# Mutating an antibody Fv against a Brenneria CdiI protein

The target is a CdiI immunity protein domain-containing protein from Brenneria.

Target sequence: MDDYPLLRNLIGAYFNQDIDIIAGTDSFEGQVEYYLADASEGFLRALTAEMDEFEARHPGELDDAFMQTFHPEVEIDDVGQFFADFRAIIQSKRNV

Starting Fv, numbered sequentially along each chain: VH: QVKLVQSGAEVKKPGASVKVSCKASGYTFTTYVIAWVRQAPGQGLEWIGEIIPSLGSTNYAQKFQGRATMTADTSTSTVYMELSSLRSEDTAVYYCARYNPINFINWVWGQGTTVTVSS VL: DIQMTQSPSSLSASVGDRVTITCQASQDLSIYLNWYQQKPGKAPKLLIYYPEFLESGVPSRFSGSGSGTDYTFTISSLQPEDIATYYCQQVSSTPFTFGGGTKVEIK

The two are predicted to dock like this:
Amino acid sequence: MDDYPLLRNLIGAYFNQDIDIIAGTDSFEGQVEYYLADASEGFLRALTAEMDEFEARHPGELDDAFMQTFHPEVEIDDVGQFFADFRAIIQSKRNV
Amino acid sequence: QVKLVQSGAEVKKPGASVKVSCKASGYTFTTYVIAWVRQAPGQGLEWIGEIIPSLGSTNYAQKFQGRATMTADTSTSTVYMELSSLRSEDTAVYYCARYNPINFINWVWGQGTTVTVSS
Amino acid sequence: DIQMTQSPSSLSASVGDRVTITCQASQDLSIYLNWYQQKPGKAPKLLIYYPEFLESGVPSRFSGSGSGTDYTFTISSLQPEDIATYYCQQVSSTPFTFGGGTKVEIK
């Protein structure tokens, strides 16, 4: 079983049942922005690299592999899109 | 600027209680955890417990369960830690520290509050 | 509770020396370990988190590494302003316990 520590942290945080109260917003973008607050560039790169590696290791089975690896409390219908949405928010913080 | 300002030094007798305050500024108070850590003279750091102000939930190290009580006042952005049944071993500097409970980073510390317990 | 064993408890080194401090955890932390610097009379200051990411404003001579139960903190070239006590802290599970500290002095 691969160890994806930053991705595990993100998944635990994102599916925290109280994240809407803690982050002060119901929106996905707002919650991700809260999670990424004060994260260093090195942390963001390492997190993105874990997502890339996980995707590359599970072609054609990403959704099942994700559920099996991280056991999130809520099933994600499209893990590829979930990662893509995260990357987009990270990119927008870089002010490209 | 994120800042945690703690109440002043306390001198207490054994058996008394002490209540230390930690006033937060420069960030959204309810979205971060406040932890309490103490340091006896010449010793290391000991985690006491924490409070999530937005939830009112607390978590205490087993050693302090039943003696430590943490509360938050969101109207003043202040956390309180009360330690009861004081003993000489409770003589220490008491720190509050803030961190993000979602990613566990960005720990910022208060200046410390010296509590001296002597007969 | 997770026990943190930090070594050495103290060391003396010359300016420019490489300094290495280790922490060993009684349980797997994955990567959830922080390093702090504490100068006398001051609160601890976070230097490094998870265990390799430098906090903003921390000089690059400070570094961290490790995973699982074994972690290393390094000052690549000791400077006079680095005289302090250094602590590891696990943030894997509460209570977030600390190592016993390493006092660093200049010879």

Every structure and every change in binding described here comes from computation, not from measurement.

## CDR-H3 and the light chain around target D38 and F43

The first mutant is VH N106->G, in CDR-H3, where the asparagine lies against target D38 and hydrogen bonds to it. What the mutation does, basically, is boost predicted binding. The glycine only grazes D38, but VH Y32 now hydrogen bonds to that aspartate and VH I105 settles against it. VH N100 also gains a hydrogen bond to target Y34, while VH I102 loses target Y35. Removing the side chain probably gives its neighbours room to fit better. This mutant becomes the current lead.

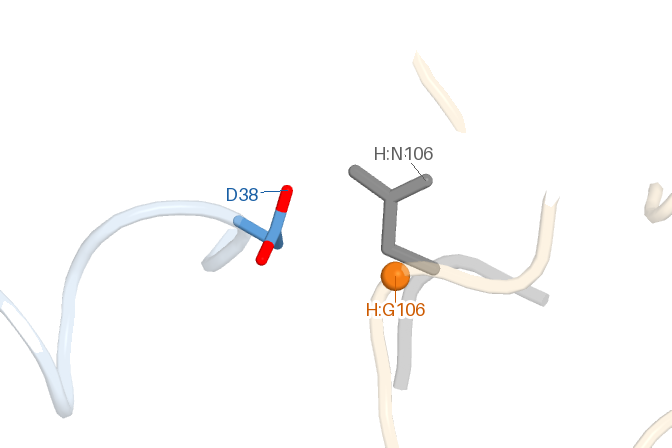
VH N106->G beside target D38, with the old side chain in gray, the new residue in orange and the target in blue. Here and below, any dashes link polar atoms that lie close in one sampled model; the text counts only contacts that most of the models share.

The next mutant pairs VL S30->N with VL Y50->H. The serine just brushes target P5, and the tyrosine rests on target F43. For binding to the target, the pair is predicted to be inconsequential. VL N30 stays as peripheral as the serine, and VL H50 has no stable partner. VH N103 gains a hydrogen bond to the backbone of target A37 while VH I105 leaves target A39, so gains and losses may cancel. The current lead stands.

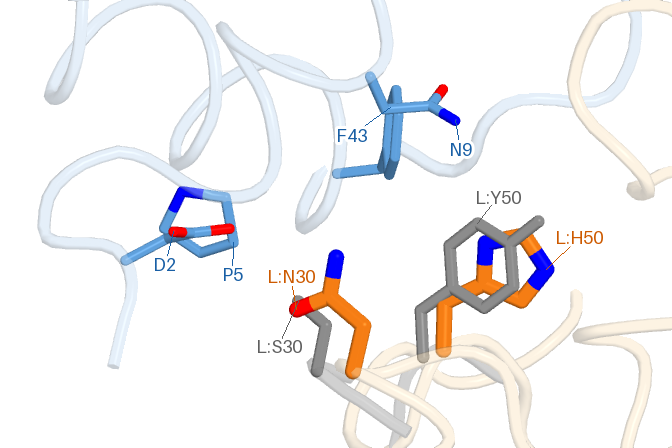
VL S30->N and VL Y50->H with target D2, P5, N9 and F43.

VH N100->G comes together with VL Y49->G. The asparagine lies against target Y34 and hydrogen bonds to its backbone and side chain. The tyrosine, a framework residue, does the same with target S40 and also touches target F43. In the model, the pair appears to impair binding severely, and it is dropped. The Fv cannot be placed reliably on the target, so there are no new contacts to read. Either side chain, or both, may be needed to hold the complex in position.

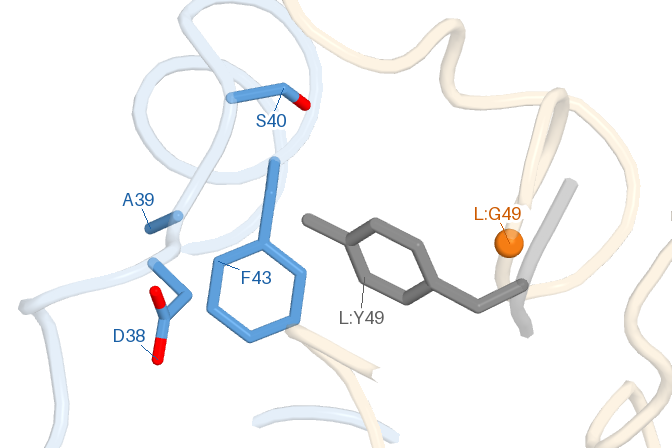
VL Y49->G with target D38, A39, S40 and F43.

VL Y32->S shortens a CDR-L1 residue that hydrogen bonds to target N9. What this does, basically, is leave predicted binding as it was. The serine makes no lasting contact, and VL Y49 sits less closely on target S40. However, VL Y50 takes over the hydrogen bond to N9, which may explain the tolerance. The current lead keeps VL Y32.

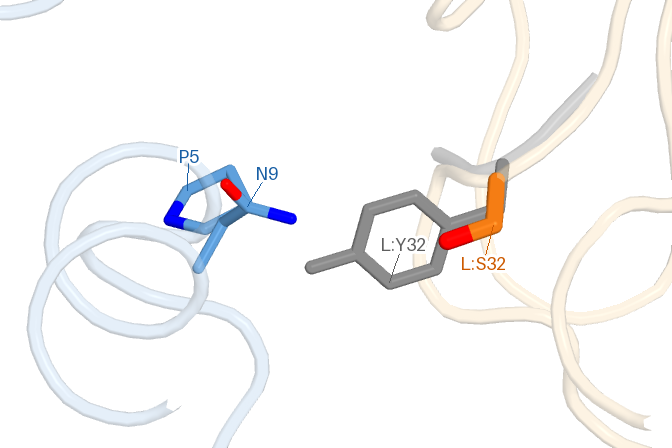
VL Y32->S near target P5 and N9.

VL F53->K replaces a CDR-L2 ring that covers target L6, G42, F43 and A46. For modelled binding, the mutation is very harmful, and it is set aside. No trustworthy arrangement of the complex emerges. The patch under the ring is nonpolar, so the likely cost is lost hydrophobic contact, along with a charge placed where those residues cannot satisfy it.

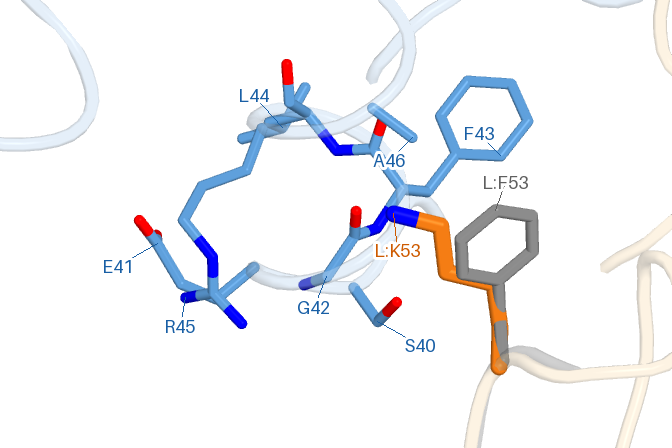
VL F53->K, laid onto the earlier design's pose, with target residues S40 through A46.

## The heavy-chain loops around target I22 and Y34

VH L55->I is combined with VH I105->W. The leucine, in CDR-H2, lies across target D18, I21 and I22, and the isoleucine, in CDR-H3, meets target D38 and A39. Together the mutations appear to impair predicted binding. VH I55 keeps only a faint contact with I21. VH W105 hydrogen bonds to the backbone of target A37 and reaches target A39 and F43, while VL Y49 loses F43. The branched isoleucine may fit poorly, or the bulky indole may crowd the light chain's site. Neither mutation is kept.

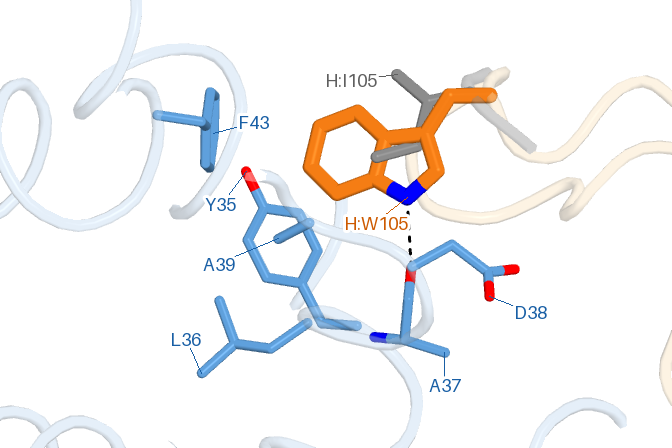
VH I105->W with target Y35 through A39 and F43.

VH T31->S removes a methyl group in CDR-H1. The threonine touches target I22 and Y34, and its backbone hydrogen bonds to Y34. The basic effect is a boost in computed binding. The serine keeps the Y34 contacts and adds a hydrogen bond to the backbone of I22, although VH L55 slips off that residue. Without the methyl, the hydroxyl is probably freer to turn toward the target's main chain. VH S31 joins VH G106 in the current lead.

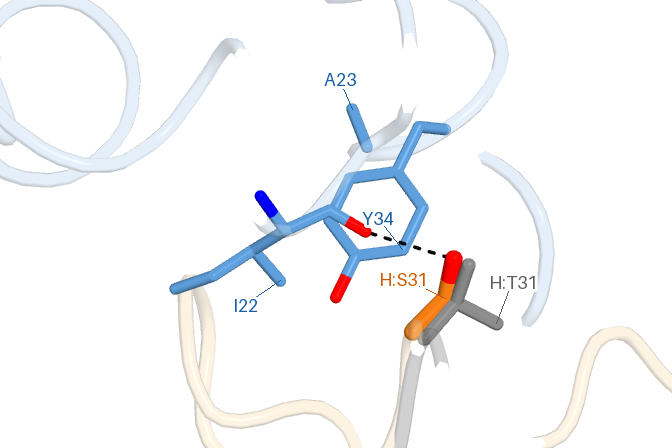
VH T31->S with target I22, A23 and Y34.

VH L55->R puts a charge where the leucine now touches target D18 and I21. For binding to the target, this is predicted to be harmful. The arginine forms a salt bridge with D18 but gives up the leucine's close packing. A salt bridge open to water often yields little, and here it probably fails to repay the lost nonpolar contact. The leucine stays.

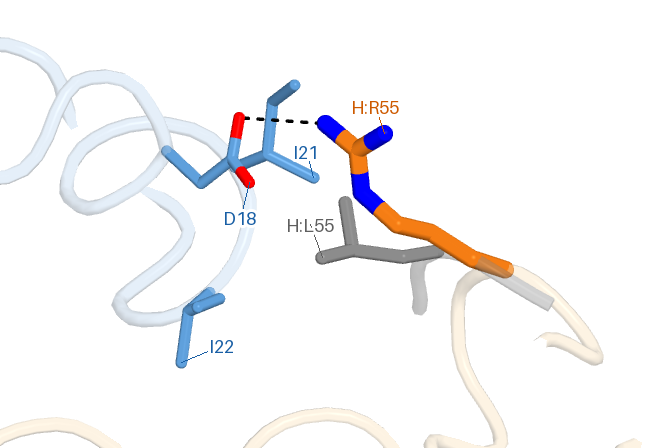
VH L55->R with target D18, I21 and I22.

The next mutant carries VH S31->Y and VH S54->A. VH S31 hydrogen bonds to target I22 and Y34, while VH S54 only skims target I21 and I22. The pair appears to weaken modelled binding and is not carried forward. The tyrosine retains the Y34 contacts but rests on target A23, bonding to that backbone in place of I22's. VH A54 and VH L55 both close in on I22. The added contact does not pay, perhaps because the serine's hydrogen bond is better placed, though this mutant cannot separate the two mutations.

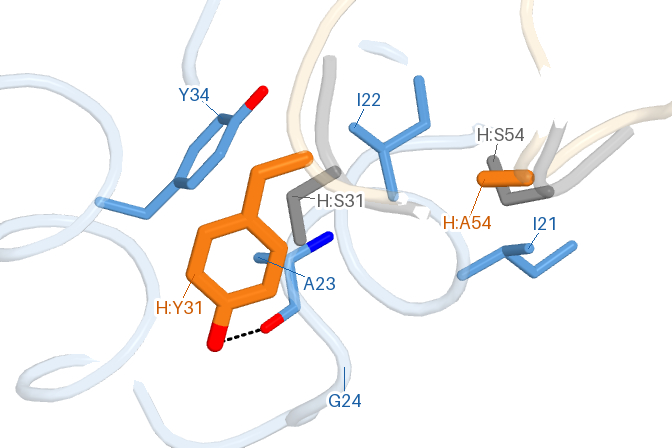
VH S31->Y and VH S54->A with target I21 through G24 and Y34.

VH I52->L is paired with VH I102->V. VH I52 has no persistent target contact, whereas VH I102 sits among target A13, N16, I19, I22 and Y34. What the pair does, basically, is strengthen predicted binding. VH L52 reaches I22, and the valine keeps its predecessor's partners except N16. VH L55 returns to I22 as VH P101 eases off it, and VH Y32 moves from target D38 to Y34. Better nonpolar cover of I22 by CDR-H2 is a plausible reason, but neither mutation is isolated. Both enter the current lead.

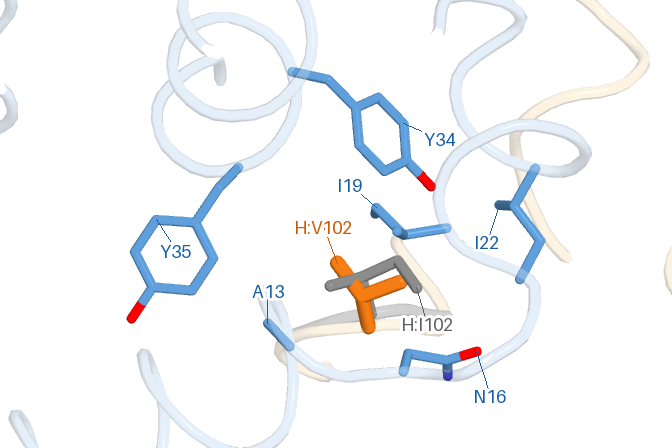
VH I102->V among target A13, N16, I19, I22, Y34 and Y35.

VH L52->P comes with VL S30->A. The leucine leans on target I22, and the serine has only glancing contact with target D2 and P5. For computed binding, the pair is very harmful, and the current lead is unchanged. Neither new residue holds a contact, and VH L55 comes away from target D18, I21 and I22. New hydrogen bonds from VH Y32 and VH N100 to target D38 do not compensate. Proline may distort CDR-H2, although a contribution from the VL mutation cannot be excluded.

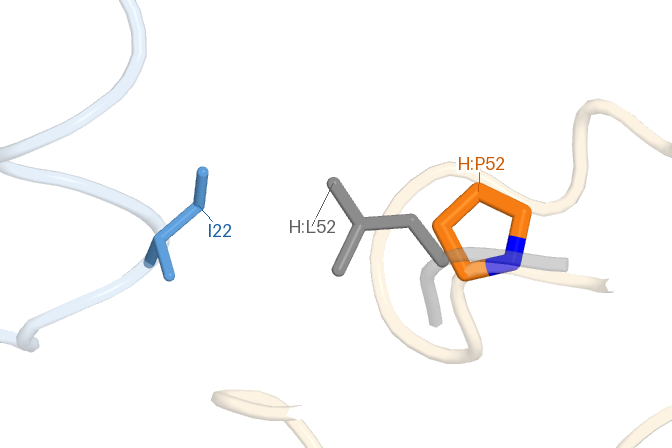
VH L52->P beside target I22.

## CDR-L2 and the tip of CDR-H3

VL Y50->R replaces a tyrosine that, in the current lead, lightly touches target N9 and F43. The mutation appears to impair predicted binding greatly and is discarded. The arginine lies along N9, while the backbone of VH N103 loses its hydrogen bond to that residue and VH N100 loses its bond to the backbone of target Y34. A long, charged side chain here seems to unsettle the neighbouring CDR-H3.

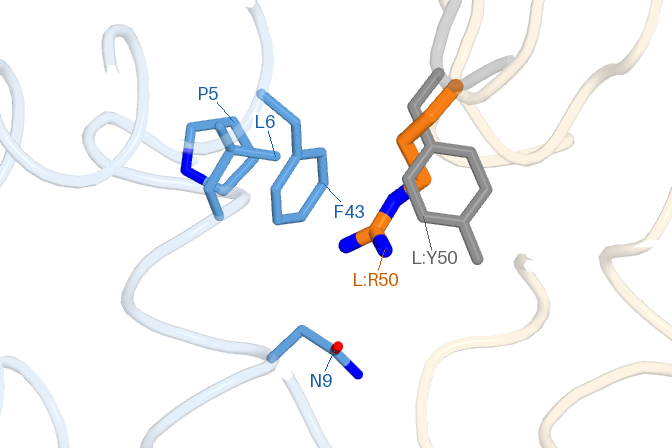
VL Y50->R with target P5, L6, N9 and F43.

VL Y50->K changes the same tyrosine at the fringe of target N9 and F43. What it does, basically, is cut modelled binding sharply. The lysine hydrogen bonds to N9, and VL Y32 moves against that residue, but the bond from the VH N103 backbone is again lost. VL Y49 also loosens on target S40. Taken with the arginine, this suggests that a cation here competes with CDR-H3 for N9. The tyrosine stays.

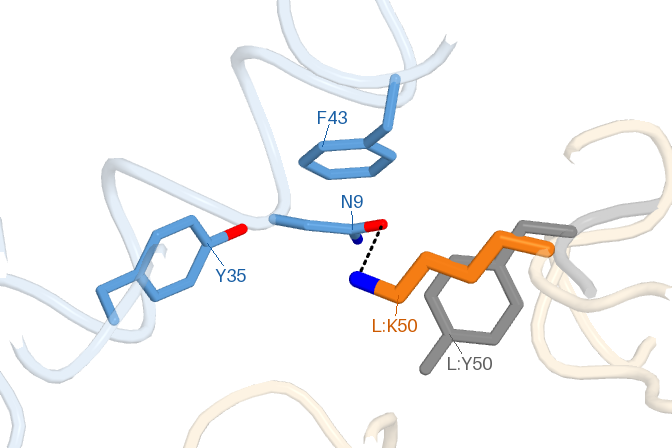
VL Y50->K with target N9, Y35 and F43.

VH V102->F is combined with VL F53->I. The valine contacts target A13, I19, I22 and Y34, and the light-chain ring covers target L6, G42, F43 and A46. For binding to the target, the pair is predicted to be beneficial, and it becomes the current lead. VH F102 keeps the valine's partners, adds target N16 and Y35, and hydrogen bonds through its backbone to target N9. VL I53 covers only G42 and F43, but VL Y50 now rests on L6 and F43, and VH I105 also reaches F43. Meanwhile VH L55 leaves target D18 and I21, and VH N100 loses its bond to the Y34 side chain. The new ring probably fills its pocket more fully while the F43 patch stays covered, but the gain belongs to the pair.

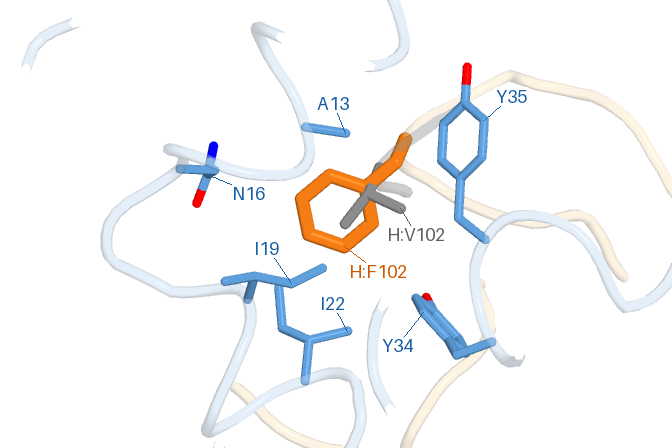
VH V102->F among target A13, N16, I19, I22, Y34 and Y35.

VH P101->Y is paired with VL Y50->W. The proline is barely within reach of target I22 and Y34, and the tyrosine sits on target L6 and F43. The pair appears to have no real effect on computed binding and is not adopted. VH Y101 meets I22, and VL W50 adds target N9 to the tyrosine's partners. VH L55 regains target D18, while VH I105 loses F43. The larger rings seem to fit, but may mostly cover surface that is already well served.

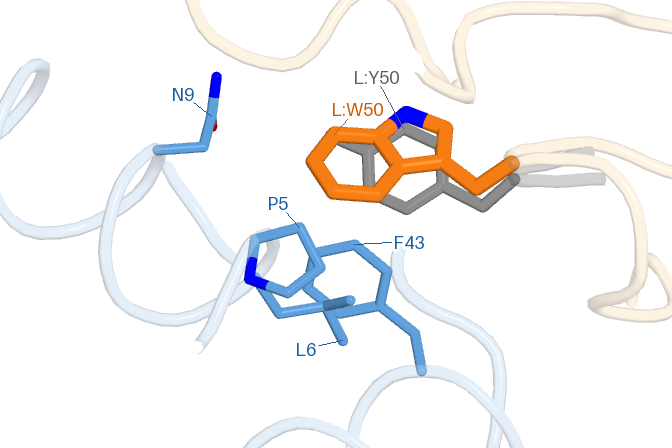
VL Y50->W with target P5, L6, N9 and F43.

## The surface around target D18 to I22 and its neighbours

VH S54->A now comes alone, at a serine on the margin of target I21 and I22. Basically, it leaves predicted binding where it was, and the current lead keeps the serine. The alanine touches I22, probably too small a gain to matter. This points to VH S31->Y as the likelier cause of the earlier pair's loss, although the surrounding sequence has since changed.

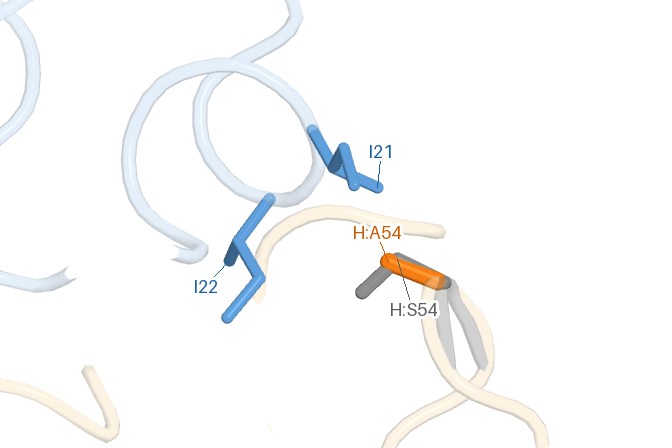
VH S54->A beside target I21 and I22.

VH F102->I comes with VH I105->G. The phenylalanine fills the pocket of target A13, N16, I19, I22, Y34 and Y35, and VH I105 spans target D38, A39 and F43. For modelled binding, the pair is harmful, and it is dropped. VH I102 lacks the Y35 contact and the backbone bond to target N9, and the glycine holds on to nothing. The loop adjusts: the VH N103 backbone bonds to N9, VH P101 meets I22, and VH N100 switches from the backbone of Y34 to its side chain. Lost nonpolar bulk at one or both positions is the likely cost.

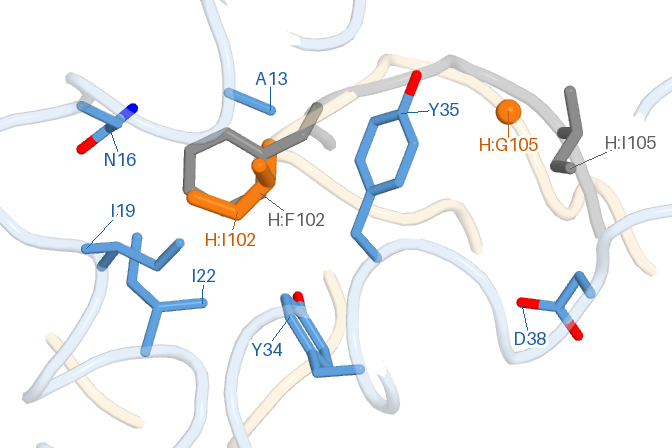
VH F102->I and VH I105->G with target A13, N16, I19, I22, Y34, Y35 and D38.

VH L55->F is combined with VL Y50->V. The leucine touches target I22, and the tyrosine touches target L6 and F43. The pair appears to make no difference to predicted binding. VH F55 spreads over target D18, I21 and I22, while VL V50 only grazes L6. VL I31 picks up L6, and VH F102 loses target Y35. A gain on one side may offset a loss on the other, and the current lead stands.

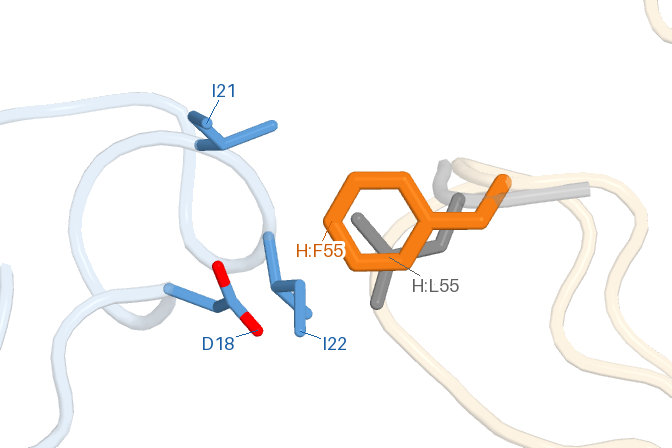
VH L55->F with target D18, I21 and I22.

## The whole interface

The best design carries VH T31->S, VH I52->L, VH I102->F (by way of valine), VH N106->G and VL F53->I. It is predicted to bind far better than the starting Fv, and its interface is modelled with confidence.

Final Fv: VH: QVKLVQSGAEVKKPGASVKVSCKASGYTFTSYVIAWVRQAPGQGLEWIGEILPSLGSTNYAQKFQGRATMTADTSTSTVYMELSSLRSEDTAVYYCARYNPFNFIGWVWGQGTTVTVSS VL: DIQMTQSPSSLSASVGDRVTITCQASQDLSIYLNWYQQKPGKAPKLLIYYPEILESGVPSRFSGSGSGTDYTFTISSLQPEDIATYYCQQVSSTPFTFGGGTKVEIK

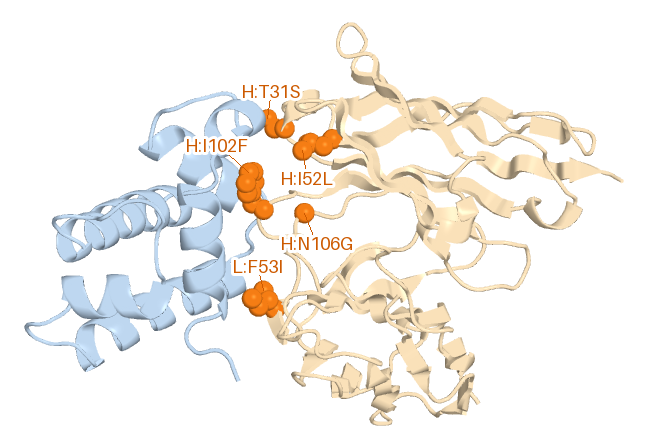
The final complex, with the target in pale blue, the binder in pale orange and the side chains that differ from the start as orange spheres.

The predictions favor nonpolar cover of two target regions. Around target I22 and Y34, the preferred design puts an aromatic ring at VH 102, reaching target A13, I19 and Y35 as well, with leucines at VH 52 and VH 55 against I22. Around target L6, G42 and F43, it uses VL Y49, VL Y50, VH I105 and a hydrophobic residue at VL 53, where phenylalanine and isoleucine each serve in a lead.

The favored polar contacts often go to the target's backbone: VH S31 to I22, VH N100 to Y34, VH N103 to Y35 and VL Y49 to S40. Target D38 forms a salt bridge with VH R98 in the final model, and at nearby VH 106 glycine is preferred to asparagine.

The predictions argue against positive charge at VL 50, VL 53 and VH 55, even where it brings a new hydrogen bond or salt bridge, although VL 50 tolerates several uncharged replacements in paired mutants. With less certainty about the individual mutations, they also disfavor proline at VH 52, tyrosine at VH 31, tryptophan or glycine at VH 105, and removing the side chains of VH N100 and VL Y49 together.